Q: The target is a redox-active disulfide protein from Methanobrevibacter: MVYKVEVFTSPTCPHCPGAVRLVEKAKEELGDALDVTIYNTAEAEAMEIARKYHIMYVPTIIIDGEIKFQGAPSYDELMAELK

The starting antibody Fv, numbered sequentially along each chain, is: VH: QVQLPESGPRLVKPSETLSLTCSVSGESITAGGNYWTWIRQHPGKGLEWIGNIFPGGTADYSPSLKTRLTISIDTSKNQFYLRLNSATAADTAVYYCAREGYDFLSYRFAQPGMDVWGQGTTVTVSS VL: DIVMTQSPLSLPVTPGEPASISCRSSQSLVNEYGINFLDWYLQKPGQSPQLLIYLASNRASGVPDRFSGSGSGTYFTLKISRVEAEDVGVYYCMQLYNEPFTFGQGTKVEIK

In silico complex, binder last:
Amino acid sequence: MVYKVEVFTSPTCPHCPGAVRLVEKAKEELGDALDVTIYNTAEAEAMEIARKYHIMYVPTIIIDGEIKFQGAPSYDELMAELK
Amino acid sequence: QVQLPESGPRLVKPSETLSLTCSVSGESITAGGNYWTWIRQHPGKGLEWIGNIFPGGTADYSPSLKTRLTISIDTSKNQFYLRLNSATAADTAVYYCAREGYDFLSYRFAQPGMDVWGQGTTVTVSS
Amino acid sequence: DIVMTQSPLSLPVTPGEPASISCRSSQSLVNEYGINFLDWYLQKPGQSPQLLIYLASNRASGVPDRFSGSGSGTYFTLKISRVEAEDVGVYYCMQLYNEPFTFGQGTKVEIK
């Protein structure tokens, strides 16, 4: 089963690079079990998708269409959602 | 309008735990998506970022303190906390809590940075 | 950790004259969108720090327009166009590019 992981970021978000690195580390560990997409709301298409999810804050991590984290989680917290 | 008074013991013995509370008034601690931050200032020295917490329990810590440090939040009390274990004289400082700006859906100006600060509380670690 | 170095560490000023403080980072603070993650804070004597400038060049709410920030990458400047007596205190730059967020060592601005 493949987890669909979507990370929402913005150009001015200081905590977003950390969230991206955590998800990229998870992708390195879990390989083809994760389908990772990184969105930046500087892009109009990404902003529209964020609105559809009702995202209020960045970083936001969505797993299989559900908001799982607002703010950057710990690696252990992230991996617990991907077991 | 928004105020962040710090409270806790002013004197802590070496090897004991330094515990501080930041009480957020004038807004809900969960409003606006802010990080809630601890910063300290050693006597005669500059500022040191210690760590922060996002409502929902996500905390991040300065690597130099990470093994001794816990930052936690109680949204029902509108407070967040600093707990620093195994205190030494090197932990003597003025401790500030601060509101660390969030980034909202707009990529312009969530105003990242510490835009509201508490008045600071001096903690001395001494026998 | 990103090291922030301020210059000068002490800055005596005459009221009415301009002042300039520099801040240099050990790593670039600009992202791929051209955003520089650099703040300036002022700590007046006996007070908590207050945010002056965020993201290198934006004045925080209520900050007088005599304060301006500039720079990109690894070198940043805070300027006060005409220093007033109320501007004395210690000025800090801070990077928010990578955790742990780190401050410069401070620049003490004082009259005379």
């Amino acid at each position: 089963m493949v987890y669909k992981v979507e990370v929402f970021t913005s150009p001015t978000c200081p905590h977003c690079p950390g969230a991206v690195r955590l998800v990229e580390k998870a992708k390195e560990e879990l390989g083809d079990a994760l389908d990772v997409t990184i969105y930046n709301t500087a892009e109009a298409e990404a902003m529209e998708i964020a609105r559809k999810y009702h995202i209020m804050y960045v970083p936001t991590i969505i797993i299989d269409g559900e908001i799982k984290f607002q703010g950057a989680p710990s690696y252990d917290e992230l991996m617990a959602e991907l077991k | 309008q928004v105020q962040l008074p710090e409270s806790g013991p002013r004197l802590v013995k070496p090897s004991e735990t330094l515990s501080l509370t930041c009480s957020v008034s004038g807004e809900s601690i969960t409003a606006g998506g802010n990080y809630w931050t601890w910063i300290r200032q050693h006597p005669g020295k500059g500022l040191e970022w210690i760590g922060n917490i996002f409502p929902g329990g996500t905390a991040d810590y300065s690597p130099s303190l990470k093994t001794r440090l816990t930052i936690s939040i109680d949204t029902s009390k509108n407070q967040f906390y600093l707990r620093l274990n195994s205190a030494t004289a090197a932990d003597t400082a003025v401790y500030y809590c601060a509101r660390e700006g969030y980034d909202f859906l707009s990529y312009r100006f969530a105003q990242p940075g510490m835009d509201v600060w508490g008045q600071g509380t001096t903690v001395t670690v001494s026998s | 950790d990103i090291v922030m170095t301020q210059s000068p560490l002490s800055l005596p000023v005459t009221p009415g004259e301009p002042a300039s403080i520099s801040c240099r980072s050990s790593q670039s603070l600009v992202n791929e969108y051209g955003i520089n993650f650099l703040d300036w804070y002022l700590q007046k004597p006996g007070q908590s720090p207050q945010l002056l400038i965020y993201l290198a060049s934006n004045r925080a709410s209520g900050v007088p327009d005599r304060f301006s920030g500039s720079g990109s990458g690894t070198y940043f400047t805070l300027k006060i166009s005409r220093v007033e007596a109320e501007d004395v205190g210690v000025y800090y730059c801070m990077q928010l590019y990578n955790e742990p967020f780190t401050f410069g060592q401070g620049t003490k601005v004082e009259i005379k």

A: Every structure here, and every gain, loss or lack of change in binding, is a computational estimate rather than a measurement.

Q: VH and VL begin as the parent. VL Phe37 rests against target Thr12, Cys13 and Pro14. What would you expect phenylalanine 37 to leucine to do to the strength of binding, if anything?

A: Probably weaken it, so the parent stays. The variant cannot be placed reliably on the target. Leucine may lack the broad, flat face needed to cover this loop.

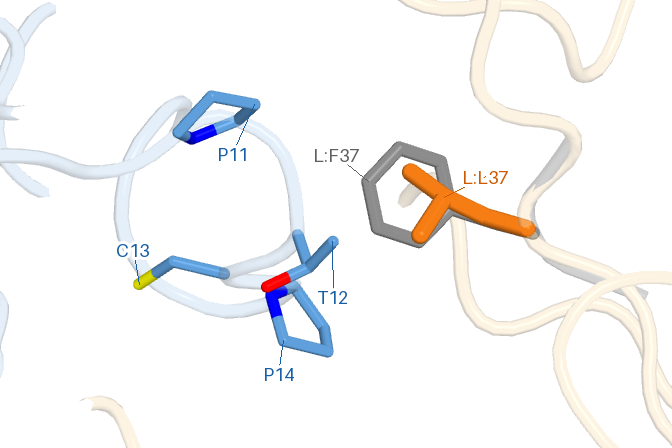
VL phenylalanine 37 to leucine, laid onto the parent's pose, with the old side chain gray, the new one orange and target Pro11 to Pro14 blue. The close-ups each come from a single predicted structure, whose polar contacts are dashed; the text follows the consensus of the predictions, so the two can differ.

Q: VH Gly33 grazes target Tyr57, while VL Tyr33 lies against target Pro11, Asn40 and Ala42 and hydrogen-bonds to that asparagine. How should VH glycine 33 to leucine with VL tyrosine 33 to glutamine rank against the parent?

A: Below it in predicted binding, and both swaps are dropped. No dependable pose emerges. Losing the tyrosine's ring and hydroxyl is a plausible cost, but the leucine could also be responsible.

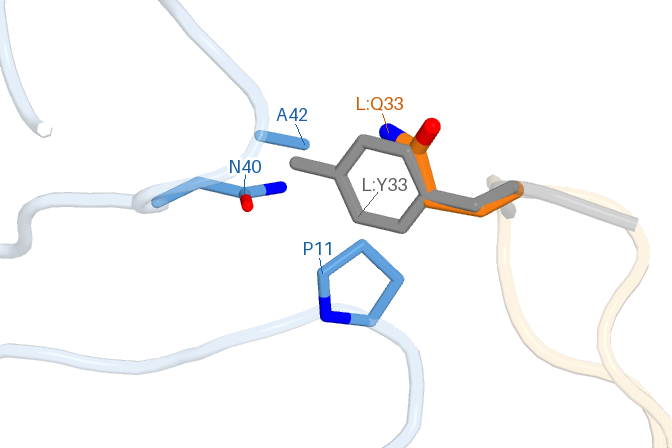
VL tyrosine 33 to glutamine, beside target Pro11, Asn40 and Ala42.

Q: Take VH glycine 33 to phenylalanine with VH glycine 56 to arginine. The first glycine brushes target Tyr57, and the second has no lasting contact. Is the pair affinity-enhancing, affinity-reducing or affinity-neutral?

A: Strongly affinity-enhancing, by prediction, and this variant becomes the parent. VH Phe33 settles against target Met56 and Tyr57, while VH Arg56 just reaches target Tyr57 and Gln70. Covering more surface may help, though neither swap can be credited alone.

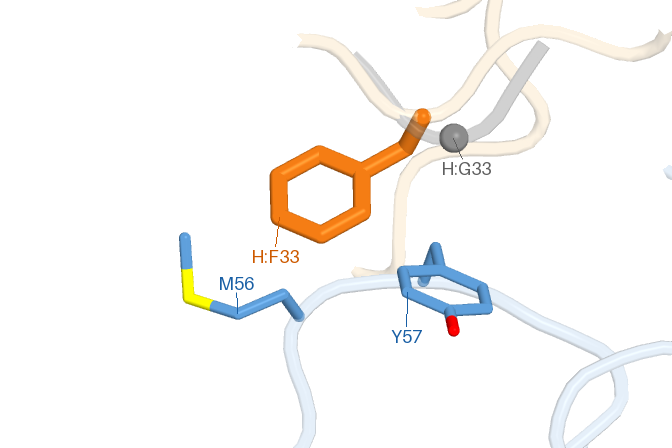
VH glycine 33 to phenylalanine, beside target Met56 and Tyr57.

Q: VL Ile35 contacts target Pro11 and Thr12, and VL Leu55 meets the same threonine. Do isoleucine 35 to threonine and leucine 55 to phenylalanine make a weaker or stronger partner?

A: Much weaker, the predictions suggest, so the parent stands. The binding arrangement is uncertain. A smaller, polar residue and a bulkier ring may together spoil the fit around target Thr12.

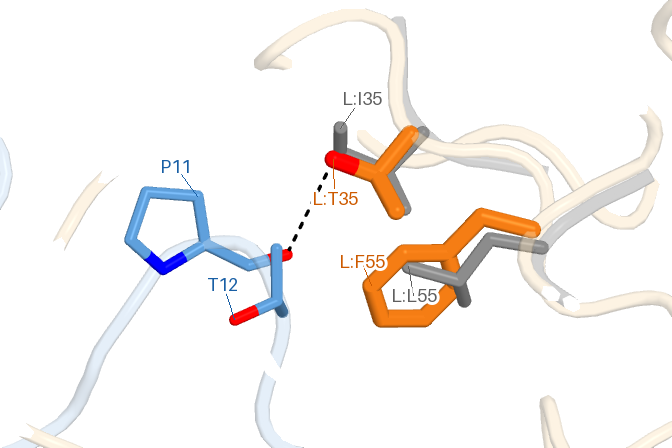
VL isoleucine 35 to threonine and leucine 55 to phenylalanine, near target Pro11 and Thr12.

Q: VH Thr58 hydrogen-bonds to the target's Ala72 backbone and touches its Pro73 and Glu77. VH Tyr107 covers target Pro11, Thr12, Thr41 and Ala42. Which binds more tightly, the parent or threonine 58 to arginine with tyrosine 107 to serine?

A: The parent is predicted to, and it stays. VH Arg58 meets target Pro73 and Ser74 without the backbone bond, and VH Ser107 retains only target Thr12. New hydrogen bonds from VH Asp103 to target Ser10 and Thr12 apparently fail to compensate.

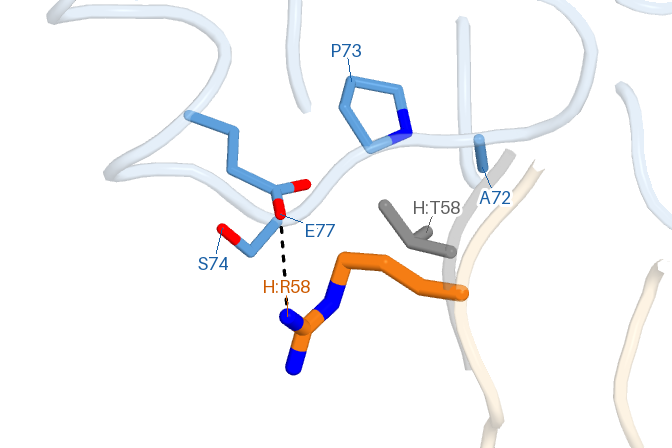
VH threonine 58 to arginine, with target Ala72, Pro73, Ser74 and Glu77.

Q: VH Phe109, in CDR-H3, has no stable contact with the target. What is the binding consequence of phenylalanine 109 to tryptophan?

A: Decline, as modelled, so phenylalanine remains. Tryptophan makes no stable contact either, which leaves the result unexplained.

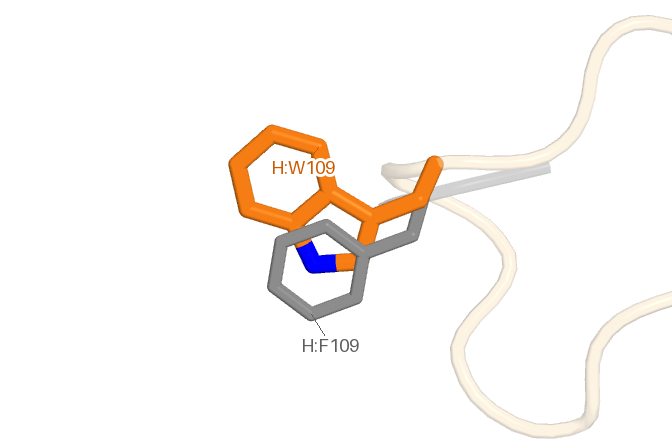
VH phenylalanine 109 to tryptophan, with no target residue close enough to draw.

Q: VH Tyr35, in CDR-H1, leans on target His15, a helix residue. What would you expect from tyrosine 35 to asparagine?

A: Stronger binding is expected, and this variant is the new parent. VH Asn35 hydrogen-bonds to target Tyr57. VH Phe54 leaves target Gln70 and gains target His15, VH Arg56 closes on Gln70, and VH Phe104 reaches target Met47. The smaller side chain may give its neighbours room to settle.

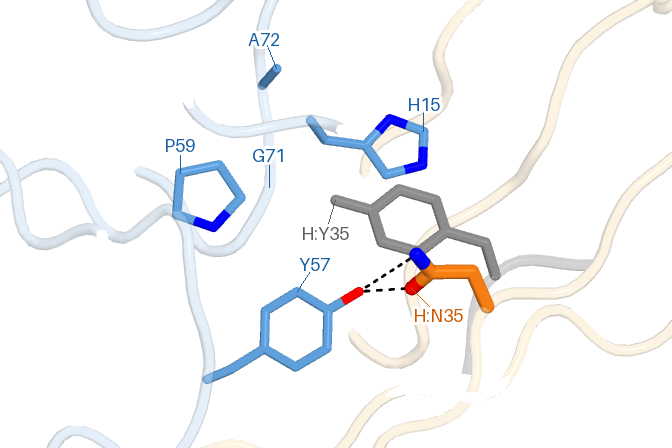
VH tyrosine 35 to asparagine, among target His15, Tyr57, Pro59, Gly71 and Ala72.

Q: In CDR-L3, VL Tyr97 skims target Pro14 and Pro17, and VL Glu99 hydrogen-bonds to target His15. Where does tyrosine 97 to isoleucine with glutamate 99 to aspartate rank?

A: Below the parent in computed binding, so neither is kept. VL Ile97 skims the same prolines, but VL Asp99 loses target His15, which bonds to VH Asn35 instead. Aspartate may be too short, although its effect is not isolated.

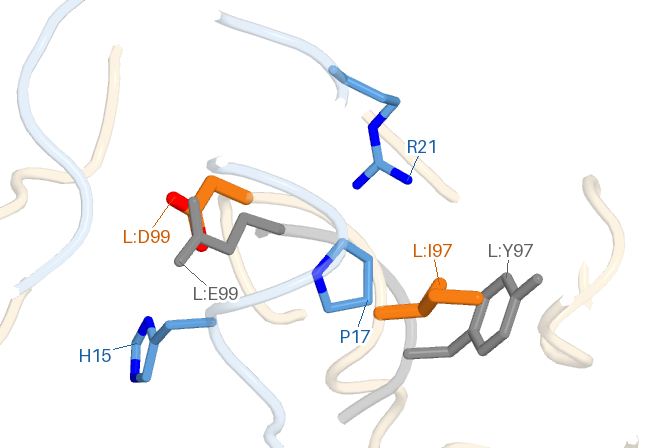
VL tyrosine 97 to isoleucine and glutamate 99 to aspartate, with target His15, Pro17 and Arg21.

Q: VH Pro112 sits against target Pro14. How would you categorise proline 112 to phenylalanine?

A: Affinity-neutral in the predictions, and the parent is retained. VH Phe112 finds no steady partner. VH Tyr102 trades target Ser10, Cys13 and Val58 for Tyr57 and the Met56 backbone, while VH Tyr107 gains target Met47. The gains and losses may roughly cancel.

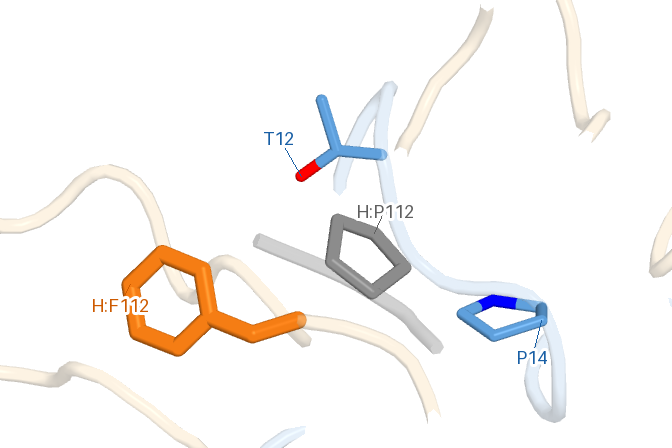
VH proline 112 to phenylalanine, near target Thr12 and Pro14.

Q: VH Phe54 touches target His15, Tyr57 and Gly71. VH Tyr102 hydrogen-bonds to target Ser10 and Thr12 and lies against target Thr12, Cys13 and Val58. Is phenylalanine 54 to aspartate with tyrosine 102 to phenylalanine a weaker or stronger partner?

A: Far weaker, as computed, and it is set aside without a trustworthy pose. One swap puts a charge where a ring was packed, and the other removes a hydrogen-bonding hydroxyl. Either could be costly.

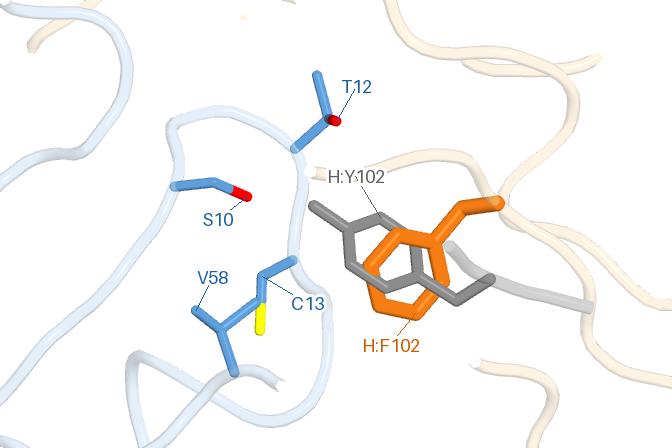
VH tyrosine 102 to phenylalanine, with target Ser10, Thr12, Cys13 and Val58.

Q: VH Met114 makes no persistent target contact. Between methionine 114 to isoleucine and the parent, which binds more tightly?

A: The parent, by prediction, so it carries on. VH Ile114 also stays off the target. VH Pro112 loses target Pro14 and VL Glu99 loses target His15, though VH Asn35 gains that histidine and VH Thr58 gains target Ala72. A branched side chain may disturb the base of CDR-H3.

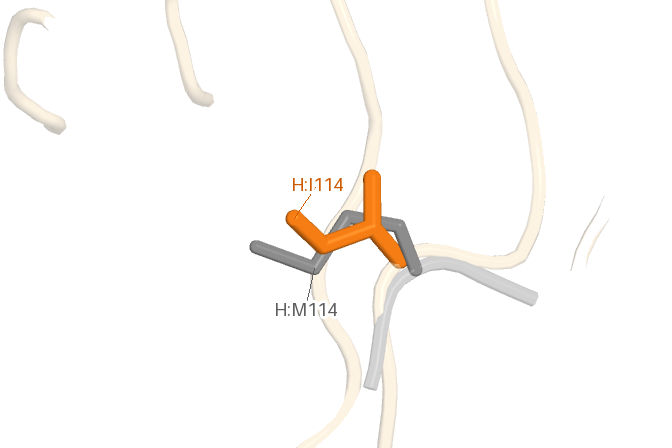
VH methionine 114 to isoleucine, with no target residue near enough to show.

Q: Consider VH glutamine 111 to histidine with VH proline 112 to glutamine. The old glutamine has no regular contact, and the proline meets target Pro14. What verdict describes the effect on binding?

A: Improvement, as predicted, and both swaps enter the parent. VH His111 takes over target Pro14 and forms a backbone-to-backbone hydrogen bond with target Thr12, while VH Gln112 holds no steady contact. VH Phe109 replaces VH Tyr102 in bonding to target Ser10, using its backbone. Removing proline may free CDR-H3 to rearrange, but the earlier phenylalanine swap suggests that removal alone is not enough.

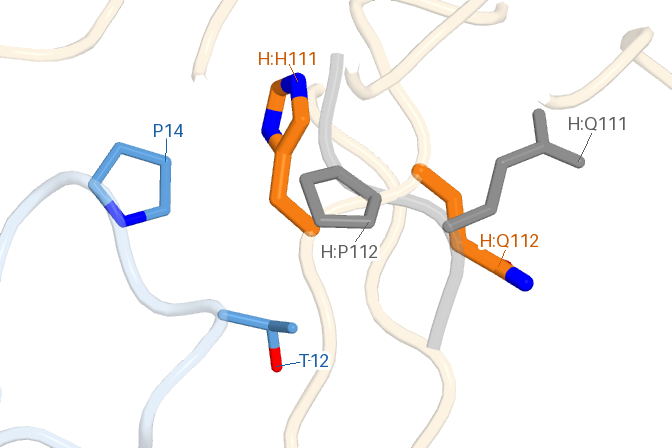
VH glutamine 111 to histidine and proline 112 to glutamine near target Thr12 and Pro14, with the old binder laid onto the new pose.

Q: VH Phe33 lies against target Met56 and Tyr57. What would you expect phenylalanine 33 to glycine, the starting residue, to do to binding?

A: It is expected to strengthen it, and glycine is carried forward. VH Gly33 bonds backbone to backbone with target Met56. VH Phe54 gains target Gln70 and VH Thr58 gains target Gly71 and Ala72, though VH Asn35 loses its bond to target Hisidine 15. Dropping the ring may allow a closer approach. VH Arg56 may thus explain the earlier paired gain, but the surroundings have since changed.

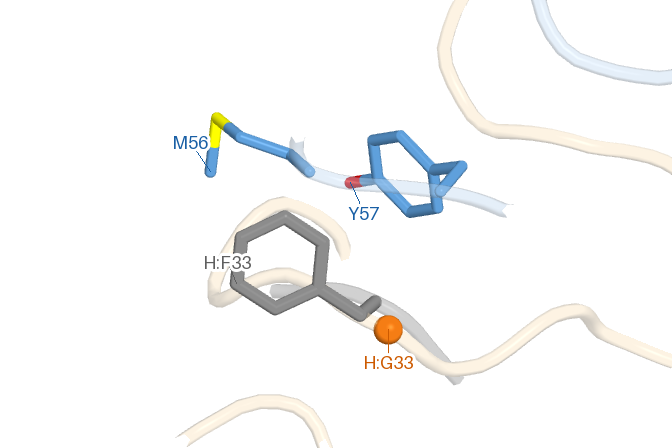
VH phenylalanine 33 to glycine beside target Met56 and Tyr57, with the old binder laid onto the new pose.

Q: VH Asn35 now only brushes target His15, while VL Phe101 presses on target Pro14 and His15. How does asparagine 35 to serine with phenylalanine 101 to isoleucine rank?

A: Far below the parent in modelled binding, so both are discarded. VH Ser35 still brushes the histidine, but VL Ile101 loses hold of the target, and VH Arg108 loses its backbone bond to target Thr41. The missing ring seems the likelier cause, though the serine may contribute.

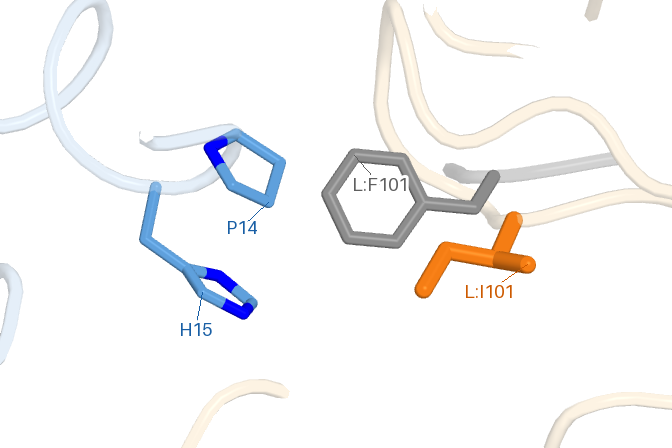
VL phenylalanine 101 to isoleucine, beside target Pro14 and His15.

Q: VH Arg56 rests on target Gln70, and VH Ala110 grazes target Thr12. Which category fits arginine 56 to lysine with alanine 110 to serine?

A: Affinity-neutral, as computed, leaving the parent in place. VH Lys56 keeps target Gln70 and bonds to the target Ile67 backbone, and VH Ser110 bonds to target Thr12. These hydrogen bonds may only repay the cost of displacing water.

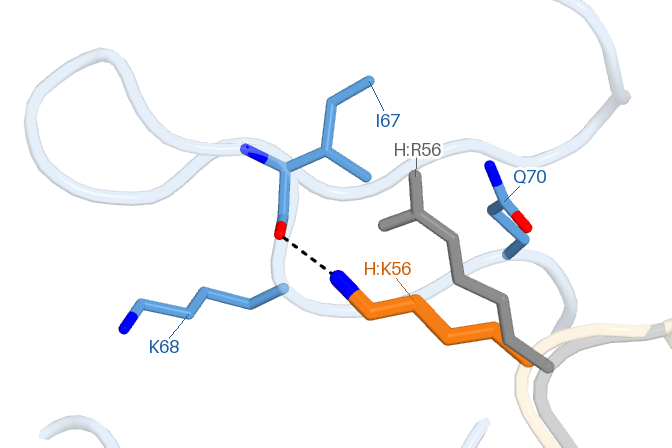
VH arginine 56 to lysine in the paired variant, with target Ile67, Lys68 and Gln70.

Q: Does VH arginine 56 to lysine alone, at that contact with target Gln70, make a weaker or stronger partner?

A: Neither, according to the predictions, so arginine stays. Lysine also rests on target Gln70, suggesting that either long, positively charged side chain serves.

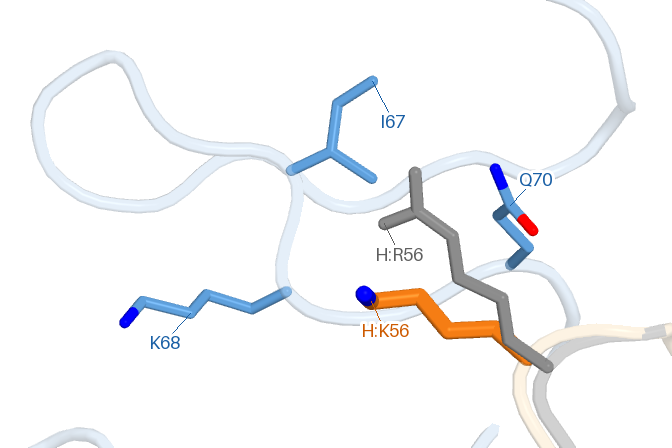
VH arginine 56 to lysine alone, with target Ile67, Lys68 and Gln70.

Q: VL Phe37 still covers target Thr12, Cys13 and Pro14. Which binds more tightly, phenylalanine 37 to tyrosine or the parent?

A: They look equivalent as modelled, and the parent is kept. VL Tyr37 holds target Thr12 and Pro14 and bonds to the target Pro11 backbone, while target Cys13 passes to VH Tyr102. Taken with the leucine result, this suggests that the ring matters and the hydroxyl adds little.

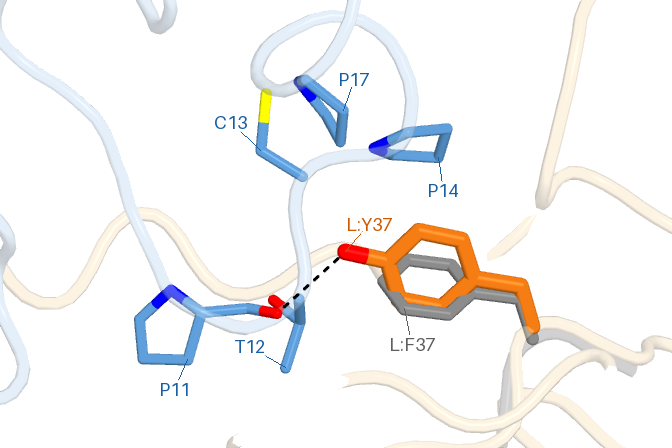
VL phenylalanine 37 to tyrosine, with target Pro11 to Pro14 and Pro17.

Q: VH Thr58 bonds to the target's Gln70 backbone and touches its Gly71 and Ala72. VH Phe109 now nestles among target Phe8, Ile55, Met56, Tyr57 and Val58, its backbone bonded to target Ser10. What follows from threonine 58 to serine with phenylalanine 109 to serine?

A: Decline in predicted binding, so neither is adopted. VH Ser58 only skims target Ala72, Pro73 and Glu77, and VH Ser109 makes just a backbone bond to target Thr12. VH Gly33 also loses its bond to target Met56. Uncovering the hydrophobic patch probably hurts, but the two effects cannot be separated.

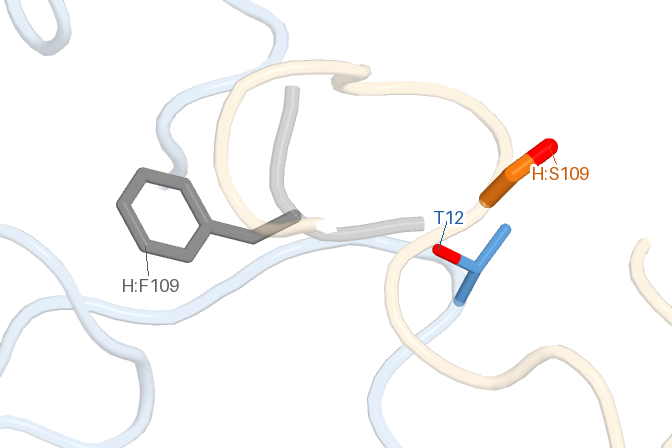
VH phenylalanine 109 to serine near target Thr12, with the old binder laid onto the new pose.

Q: Which design is best overall?

A: The one carrying four VH swaps: tyrosine 35 to asparagine, glycine 56 to arginine, glutamine 111 to histidine and proline 112 to glutamine. It is predicted to bind far better than the start, and its interface is modelled with confidence. Its sequence is: VH: QVQLPESGPRLVKPSETLSLTCSVSGESITAGGNNWTWIRQHPGKGLEWIGNIFPRGTADYSPSLKTRLTISIDTSKNQFYLRLNSATAADTAVYYCAREGYDFLSYRFAHQGMDVWGQGTTVTVSS VL: DIVMTQSPLSLPVTPGEPASISCRSSQSLVNEYGINFLDWYLQKPGQSPQLLIYLASNRASGVPDRFSGSGSGTYFTLKISRVEAEDVGVYYCMQLYNEPFTFGQGTKVEIK

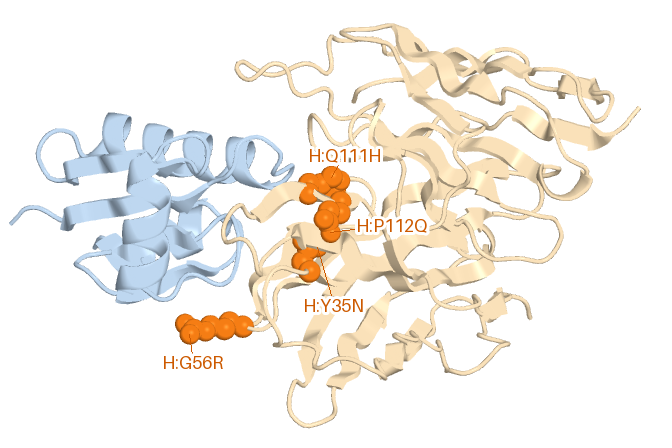
The whole final complex, with the target pale blue, the binder pale orange and side chains that differ from the start as orange spheres.

Q: What does this target want from a binder?

A: The predictions favor close cover of target Pro11 to His15. That means aromatic rings at VL 33, 37 and 101, aliphatic side chains at VL 35 and 55, and VH Glu100 bonding to the histidine. They also favor VH His111 paired with VH Gln112, which places the binder's histidine against target Thr12 and Pro14.

Around target Ile55 to Val58, they favor phenylalanine at VH 54 and 109 and tyrosine at VH 102. Less bulk is preferred nearby, with glycine at VH 33 in the final setting and asparagine over tyrosine at VH 35. Target Gln70 to Ala72 suits arginine or lysine at VH 56 and threonine at VH 58.

They disfavor trading the packing rings for smaller or charged residues and shortening VL Glu99, though much of that evidence comes from paired swaps. They also disfavor tryptophan at VH 109 and isoleucine at VH 114, even without direct contact, and extra hydrogen bonds alone do not reliably improve predicted binding.